Nanobody mutations at a helical site on RsbW

A surface that sets carboxylates beside exposed hydrophobic side chains poses a chemical problem: a binder has to cover the nonpolar part without stripping the charges of water and leaving them unpaired. Here that surface was a helical face of the serine/threonine-protein kinase RsbW from Nocardioides scoriae, and the binder was a 115-residue nanobody. All structures and binding effects below came from computation rather than measurement.

Target sequence: MTSTSVVTPEGPTVSNRPDVELRLPAESAYVAVLRMTTAGLAARLDFTLDDIEDLRMAVGEACALVLEHASARGDLRASFDLSDGSIRVSISADSEPGSEPDSDSFGWQVLTALTSDVRTHREGALLWVSFTVRSSITA

Starting nanobody: EVQLVESGGGLVQAGESLRLSCAASGSVISIASAGWYRQPPGKQREGVAAIFRSGTLVYAESVKGRFAISKANAKNTVYLQMNSLRPEDTAVYYCKVDVGGRQYWGQGTQVTVSS

Predicted complex (target, then binder):
């Protein structure tokens, strides 16, 4: 059974509902709010200060990726699934049709270096980027 | 408190090399990750190279094969070796260092590459 956010639709179960959701204007000014919330959630998961900084950097890069081609008045959305020692973050924005994250960009490479299981997909007009960060503390 | 001092910038001709250094001082136990960013004239700051806690290296496409980032934790110093410099590499270069969950930036060093 996969634990990832794949393009395949899941059945009508509540197990797909994230632990935390945010909806913000799709503007760079609101990325700071998302980074603050992410850090607060990670602090509850026994992440080290360095783990939290890695996570904050990853969120910033993921936001930049979805916002690069964002529609002028869409939403920036984030969802968080919390597990023992890990957090999965999914970030989306309404994007121009046919746009894709640049997998050769510096930001993409930073995201993949700091996180695991980086995925992208489109859902209608929404471009999603998701990733997992695990605590460096072994439980 | 951590302070960063960049050095090694200057004026060089295209094709030459420079080595930038970024020395961290103050309450530094170890550098978790580090990076170099640059701001070309009239443009926004952009990422150049990064080294992460895992040892993983990341480079901007425009500098791959020409630039090399490294760190010497015993000296709390981060380096950027810049080879085969081009006029488009002209920028103010900033180091960024992550220590103890905090991000610190240097004040910048000018690199100018003439044709």
């Amino acid at each position: 059974m996969t634990s990832t956010s794949v393009v395949t639709p899941e059945g009508p179960t509540v197990s797909n509902r994230p632990d935390v959701e945010l909806r913000l204007p799709a503007e760079s000014a609101y990325v700071a709010v998302l980074r603050m919330t992410t850090a607060g959630l990670a602090a509850r998961l026994d992440f080290t200060l360095d783990d939290i900084e890695d996570l904050r950097m990853a969120v910033g890069e993921a936001c930049a990726l979805v916002l690069e081609h964002a529609s002028a008045r869409g939403d920036l959305r984030a969802s968080f699934d919390l597990s023992d020692g890990s957090i999965r973050v999914s970030i989306s924005a309404d994007s121009e049709p046919g746009s894709e994250p640049d997998s050769d960009s510096f930001g993409w490479q930073v995201l993949t270096a700091l996180t695991s299981d980086v995925r992208t997909h489109r859902e209608g007009a929404l471009l999603w980027v998701s990733f997992t960060v695990r605590s460096s503390i072994t439980a | 408190e951590v302070q960063l001092v960049e050095s090694g910038g200057g004026l060089v001709q295209a094709g030459e090399s420079l080595r930038l250094s970024c020395a961290a001082s103050g309450s530094v136990i170890s550098i978790a990750s580090a990076g170099w960013y640059r701001q070309p004239p009239g443009k926004q700051r952009e990422g150049v190279a990064a080294i992460f806690r895992s040892g993983t290296l990341v480079y901007a496409e425009s500098v791959k094969g020409r630039f090399a980032i490294s760190k010497a934790n015993a000296k709390n110093t981060v380096y950027l070796q810049m080879n085969s410099l081009r006029p488009e590499d002209t920028a103010v270069y900033y180091c960024k260092v992550d220590v103890g969950g905090r991000q610190y930036w240097g004040q910048g060093t000018q690199v100018t590459v003439s044709s």

Numbering runs sequentially along each chain, without an antibody scheme. At the start, the binder's framework Tyr37 lay against target Phe106. In CDR2, Phe52 covered target Val110, Ala113 and Leu114, Val58 met target Phe106, Gln109 and Val110, and Arg53 formed salt bridges with target Asp51 and Asp54. Each variant was built on and compared with the reference, the best design up to that point.

Variant 1. The Q103E variant, set against the starting design, was predicted to bind equally well. Gln103 in CDR3 had only grazed target Glu53, and the glutamate found no lasting partner. Binder Ser33 gained a contact with target Met57, but the mutation was not kept.

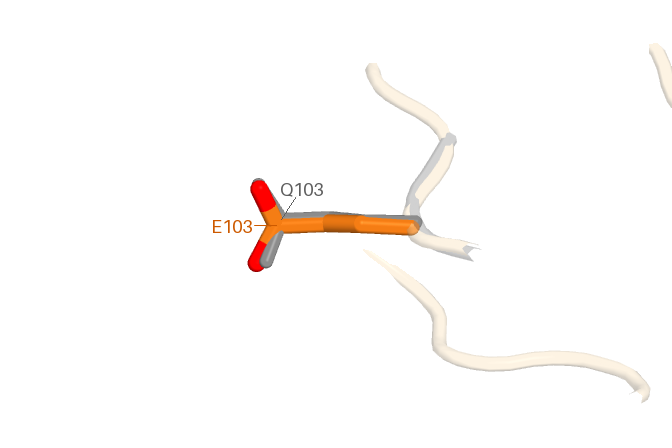
Q103E, with the old binder laid onto the new pose and no target residue near enough to draw; close-ups show old side chains in gray, new ones in orange and target residues in blue. Throughout, dashed lines are the polar contacts of just the one model drawn; the description keeps to bonds found in a majority of the models.

Variant 2. The modeled complex suggested that R53H+T56N+V58T, all in CDR2, loosened binding. His53 hydrogen-bonded to target Asp54 but lacked the arginine's salt bridges, and Asn56 remained at the edge of target Ala113. Thr58 kept target Phe106 and Gln109 while losing Val110. Trading a valine methyl for a hydroxyl plausibly suited this nonpolar patch poorly, though no mutation was tested alone.

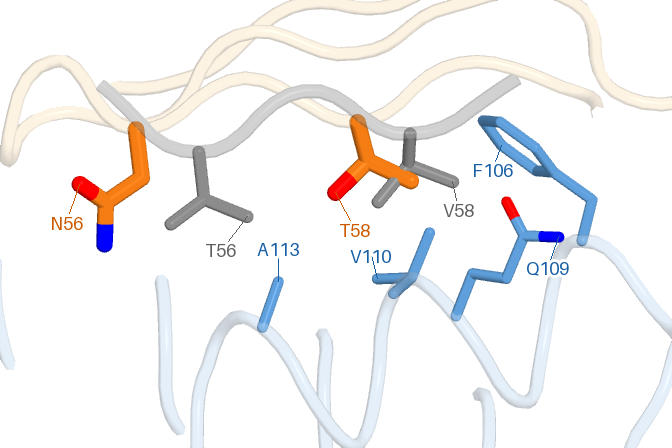
V58T and T56N beside target Phe106, Gln109, Val110 and Ala113.

Variant 3. Introduced into the binder, A32G+V58I+G101A was a predicted setback. The longer Ile58 reached target Ala113 but no longer rested on Val110. Gly32 in CDR1 made only a glancing contact, and Ala101 in CDR3 gained a backbone hydrogen bond to target Arg56. As in variant 2, losing Val110 accompanied the decline, without being shown to cause it.

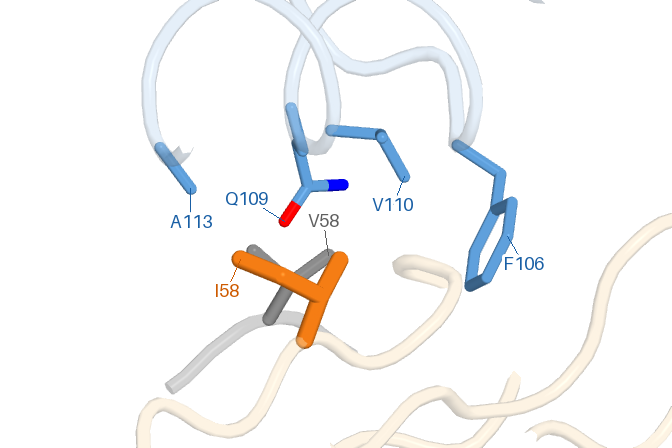
V58I among target Phe106, Gln109, Val110 and Ala113.

Variant 4. With A32L, the binder was likely on par with the reference. Leucine turned a marginal contact with target Asp50 into packing, and binder Arg53 settled against target Asp54. A hydrocarbon offers a carboxylate little, which may be why the closer fit brought no benefit. Ala32 stayed.

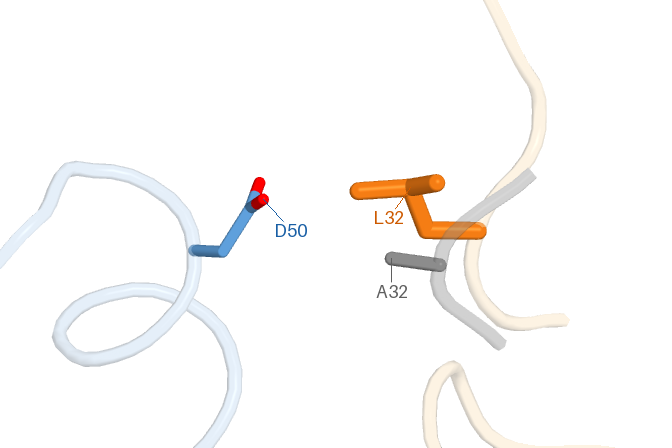
A32L next to target Asp50.

Variant 5. D98Y left predicted binding about where it was. Asp98 in CDR3 had sat near the like charge of target Glu53, whereas tyrosine packed against Glu53 and Met57. Binder Arg53 and Gly101 also gained hydrogen bonds. These apparently favorable changes did not explain the flat result, and the mutation was set aside.

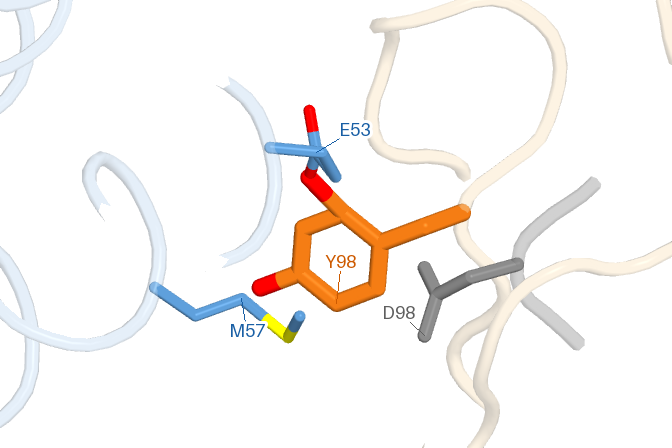
D98Y with target Glu53 and Met57.

Variant 6. Were the binder to take on A50P+V99L, the expected result would be a large loss of binding. Ala50 of CDR2 had lightly touched target Phe106, and Val99 of CDR3 had no regular partner. The variant could not be placed reliably on the target. Proline removes a backbone NH and may have distorted the strand leading into CDR2, but the leucine could not be ruled out.

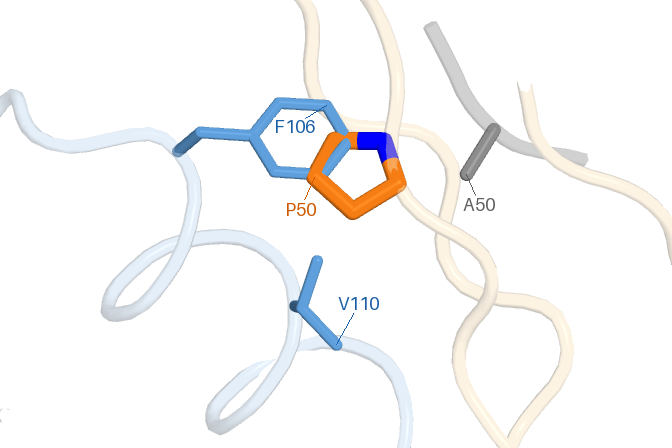
A50P near target Phe106 and Val110, with the variant laid onto the earlier design's pose.

Variant 7. The F52Y variant, set against the reference, was a stronger predicted binder. The ring kept target Val110 and Leu114 and exchanged Ala113 for Met57. Nearby, binder Ser54 gained a hydrogen bond to target Asp54, Thr56 packed on target Leu114, and Arg53 met target Glu53. Tyrosine retains the aromatic face while adding a polar tip, which probably suited this boundary between hydrophobic and acidic surface. This became the reference.

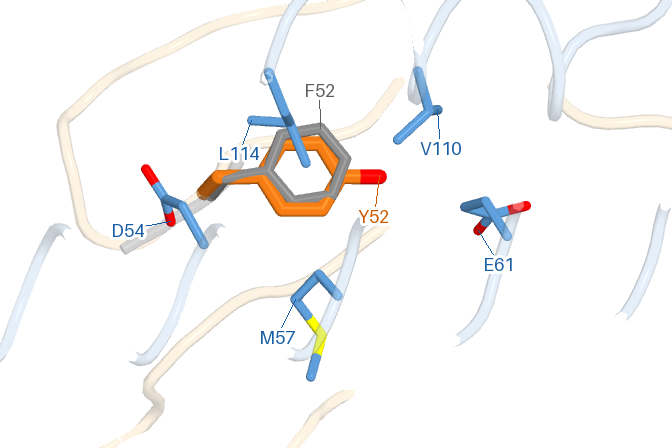
F52Y with target Asp54, Met57, Glu61, Val110 and Leu114, the old binder laid onto the new pose.

Variant 8. The modeled complex indicated that S33I weakened binding. Ser33 in CDR1 had brushed target Met57, and isoleucine packed against it. The added contact did not account for the loss; possibly a branched hydrocarbon was unwelcome so near target Glu53 and Asp54. Serine was retained.

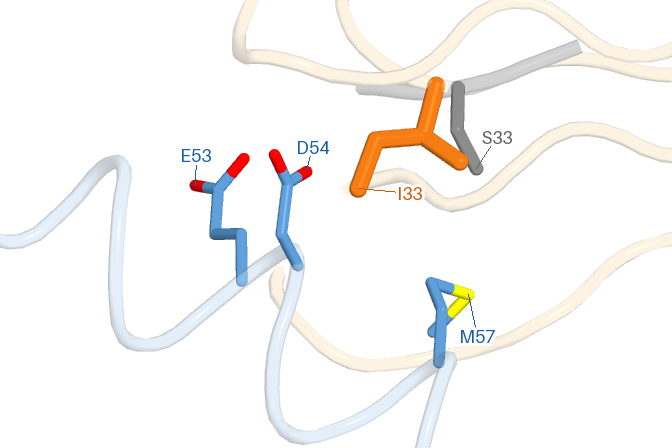
S33I beside target Glu53, Asp54 and Met57.

Variant 9. Introduced together, A34V+Q103E gave a predicted improvement in binding. Residue 34 in CDR1 made no consistent target contact as either alanine or valine. Glu103 formed a salt bridge with target Arg35, which glutamine had only skimmed, and binder Ser33 packed on target Met57. Q103E alone had been neutral in the starting design, so the gain could have involved Val34, the Tyr52 background or a combination. Both mutations entered the reference.

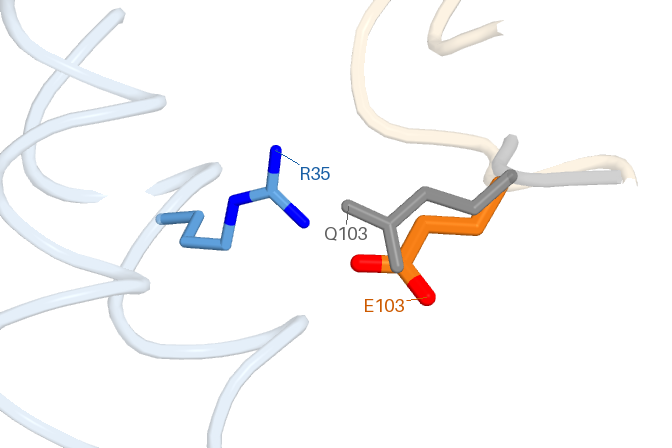
Q103E and target Arg35.

Variant 10. S54F made for what was likely a far poorer binder. Ser54 in CDR2 had held target Asp54 through both backbone and side-chain hydrogen bonds. Phenylalanine lost both and scarcely reached target Asp50. Binder Ser33, Ala50 and Thr56 also lost their packing on target Met57, Phe106 and Leu114, respectively. The bulky ring seemed to have removed a polar anchor and unseated its neighbors.

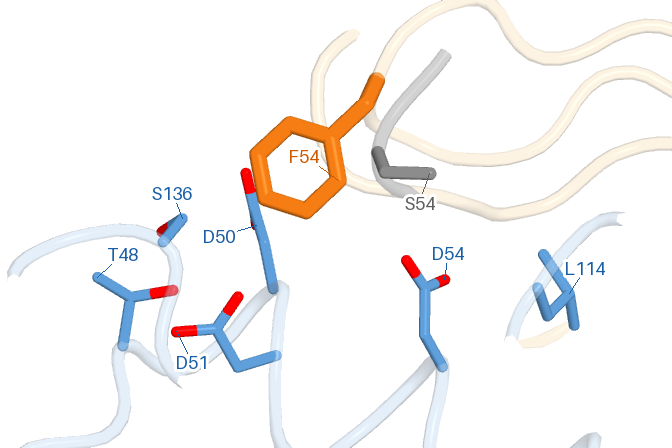
S54F with target Thr48, Asp50, Asp51, Asp54, Leu114 and Ser136.

Variant 11. What S33R+T56A did to predicted binding was weaken it. Arg33 formed salt bridges with target Asp50 and Asp54 and packed on Glu53 and Met57, while Ala56 gave up the threonine's contact with target Leu114. Binder Arg53 gained salt bridges but lost its backbone bond to target Asp54, binder Ala50 left target Phe106, and binder Glu61 approached the like charge of target Asp104. The new ion pairs apparently did not repay these losses, and the reference stood.

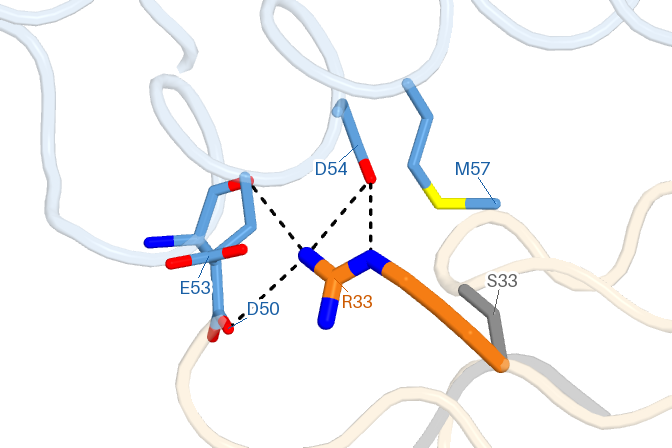
S33R among target Asp50, Glu53, Asp54 and Met57, with the old binder laid onto the new pose.

Variant 12. Were the binder to take on E103D, essentially no change in binding would be expected. Aspartate, one methylene shorter, lost the salt bridge and only just reached target Arg35. That ion pair therefore seemed to contribute little, although Glu103 remained in the reference.

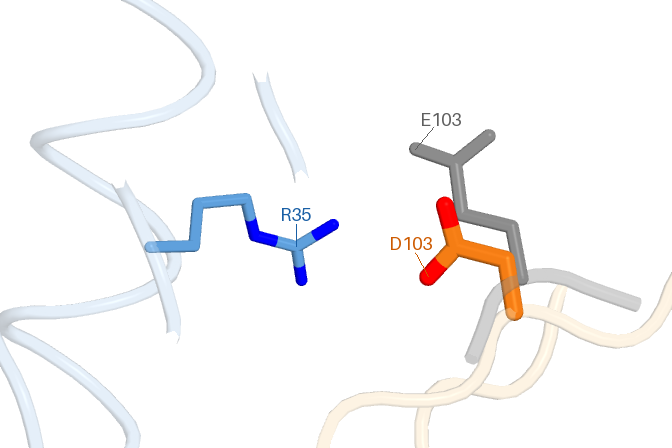
E103D and target Arg35.

Variant 13. The Y59T+G100L variant was computed to be an equivalent binder to the reference. Tyr59 in CDR2 had been marginally in touch with target Phe106 and Gln109, and Thr59 made a backbone hydrogen bond to Gln109, which requires no particular side chain. Leu100 in CDR3, like glycine, only skirted target Glu53 and Arg56. Neither mutation was kept.

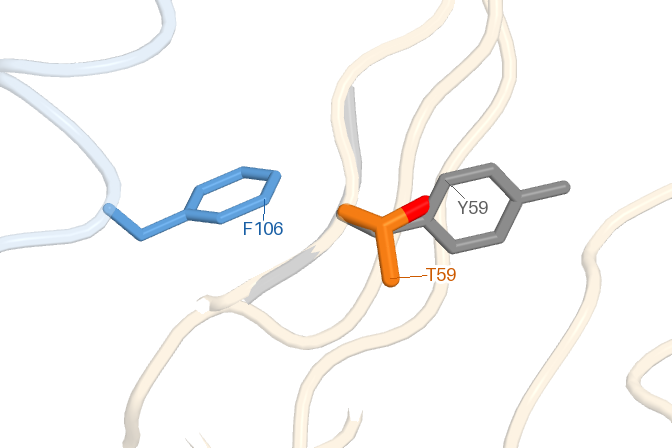
Y59T near target Phe106.

Variant 14. The model suggested that G101R did not appreciably change binding. Glycine had been on the fringe of target Arg35 and Arg56. Arginine formed a salt bridge with target Glu53 but also lay against the positive Arg56, so attraction and repulsion may have canceled. Gly101 stayed.

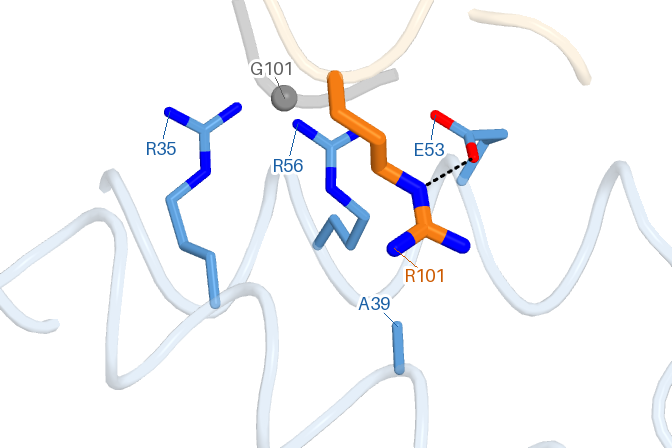
G101R with target Arg35, Ala39, Glu53 and Arg56.

Variant 15. Introduced into the reference, E103P was a neutral change for predicted binding and was not adopted. Proline abolished the salt bridge with target Arg35 and made no lasting contact in its place. Together with variant 12, this argued that the bridge was dispensable, and made it an unlikely sole explanation for variant 9.

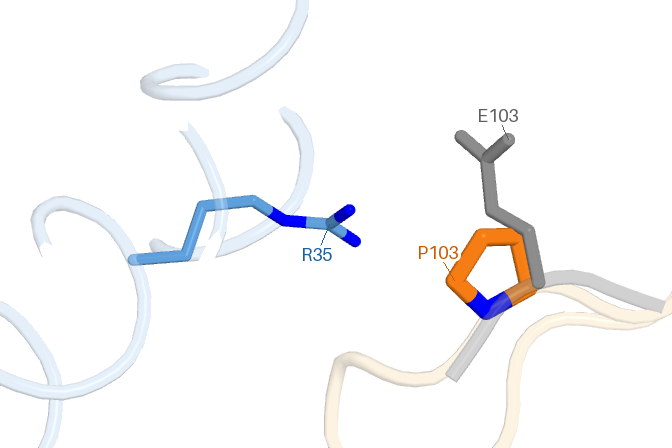
E103P and target Arg35.

Variant 16. With S30G+R53A+G100N, the binder was likely better than the reference. Ala53 lost the salt bridge to target Asp50 but kept the packing on Asp50 and Glu53 and the backbone hydrogen bond to Asp54. Residue 30 in CDR1 stayed clear of the target, and Asn100 merely brushed target Arg56. Binder Ala32 gained packing on target Glu53, while Ser33 left target Met57. A positive charge at 53 thus appeared unnecessary, though the gain could not be assigned to one mutation. All three were carried forward.

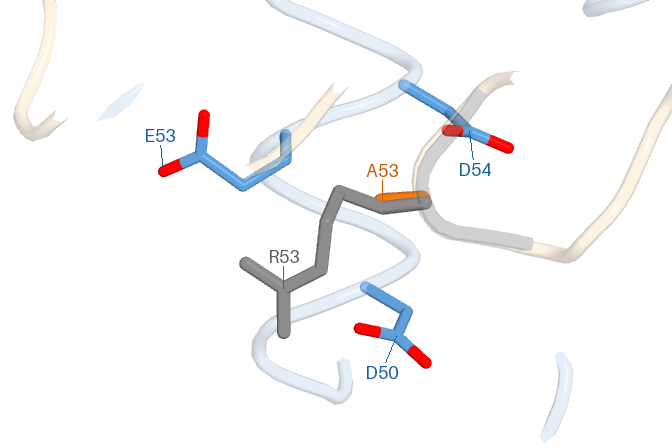
R53A beside target Asp50, Glu53 and Asp54.

Variant 17. Y52I+S54T+R102S was predicted to weaken binding severely. Tyr52 had covered target Met57, Val110 and Leu114, Ser54 had hydrogen-bonded to target Asp54, and Arg102 in CDR3 had held no stable contact. No trustworthy arrangement of the complex emerged. Losing the ring and adding a methyl at 54 were the likelier causes, but this was inferred only from the earlier contacts.

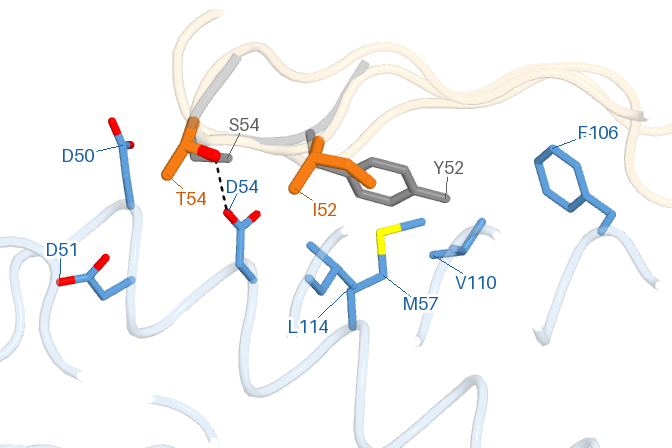
Y52I and S54T with target Asp50, Asp51, Asp54, Met57, Phe106, Val110 and Leu114.

Variant 18. Were the binder to take on A32G+Y52L, a large loss of binding would be expected. Gly32 lost the alanine's packing on target Glu53, and Leu52 kept target Met57 and Leu114 but missed Val110. Binder Thr56 came away from target Ala113 and Leu114, and binder Asp98 lost a salt bridge it had by then formed with target Arg35. Binder Lys64 gained a hydrogen bond to target Gln109. Leucine may have been too small to replace the ring, although A32G had now appeared in two weaker variants.

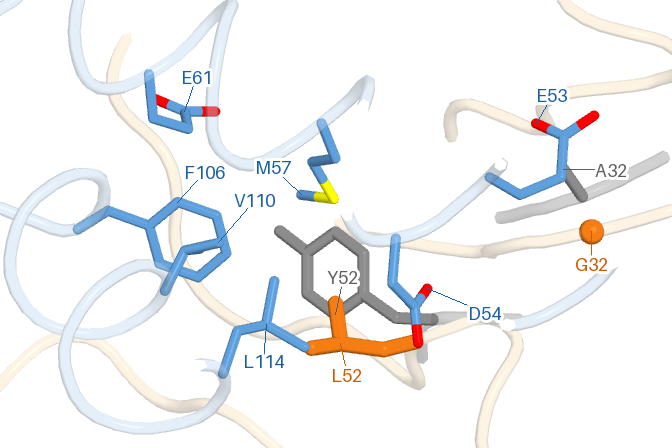
Y52L and A32G with target Glu53, Asp54, Met57, Glu61, Phe106, Val110 and Leu114.

The best design overall was variant 16, carrying S30G+A34V+F52Y+R53A+G100N+Q103E. It was predicted to bind far better than the start, with a confidently modeled interface.

Final sequence: EVQLVESGGGLVQAGESLRLSCAASGSVIGIASVGWYRQPPGKQREGVAAIYASGTLVYAESVKGRFAISKANAKNTVYLQMNSLRPEDTAVYYCKVDVNGREYWGQGTQVTVSS

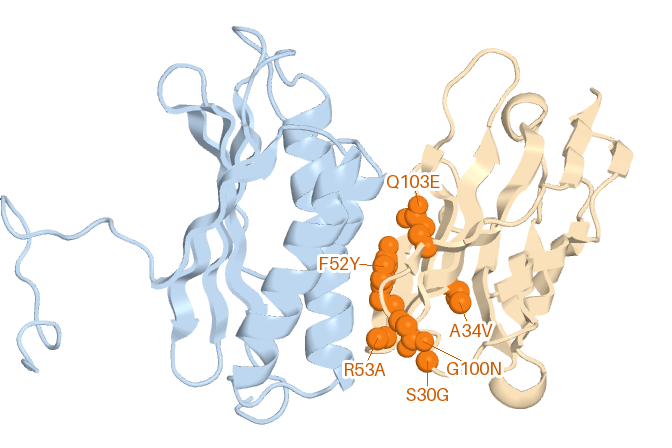
The whole final complex, with the target in pale blue, the binder in pale orange and side chains that differ from the start as orange spheres.

On the hydrophobic side of this target, the predictions favored an aromatic ring at binder position 52, with tyrosine ahead of phenylalanine, lying across target Met57, Val110 and Leu114. Around it, binder Tyr37 and Ala50 met target Phe106, Thr56 covered target Ala113 and Leu114, and Val58 fitted against target Phe106, Gln109 and Val110. Binder Asp98 paired with target Arg35 and touched Met57, though tyrosine there had been neutral in the starting design.

On the acidic side, the predictions favored small residues and hydrogen bonds: binder Ser54 and the backbone of Ala53 on target Asp54, Ala32 against target Glu53, and serine retained at 33. Extra salt bridges were no dependable route to improvement, and binder positions 100, 101 and 103 tolerated varied side chains. The clearest mutations to avoid were phenylalanine at 54 and isoleucine at 33. Aliphatic residues at 52, proline at 50, glycine at 32 and replacements for Thr56 or Val58 also appeared only in weaker predicted binders, but always alongside other mutations.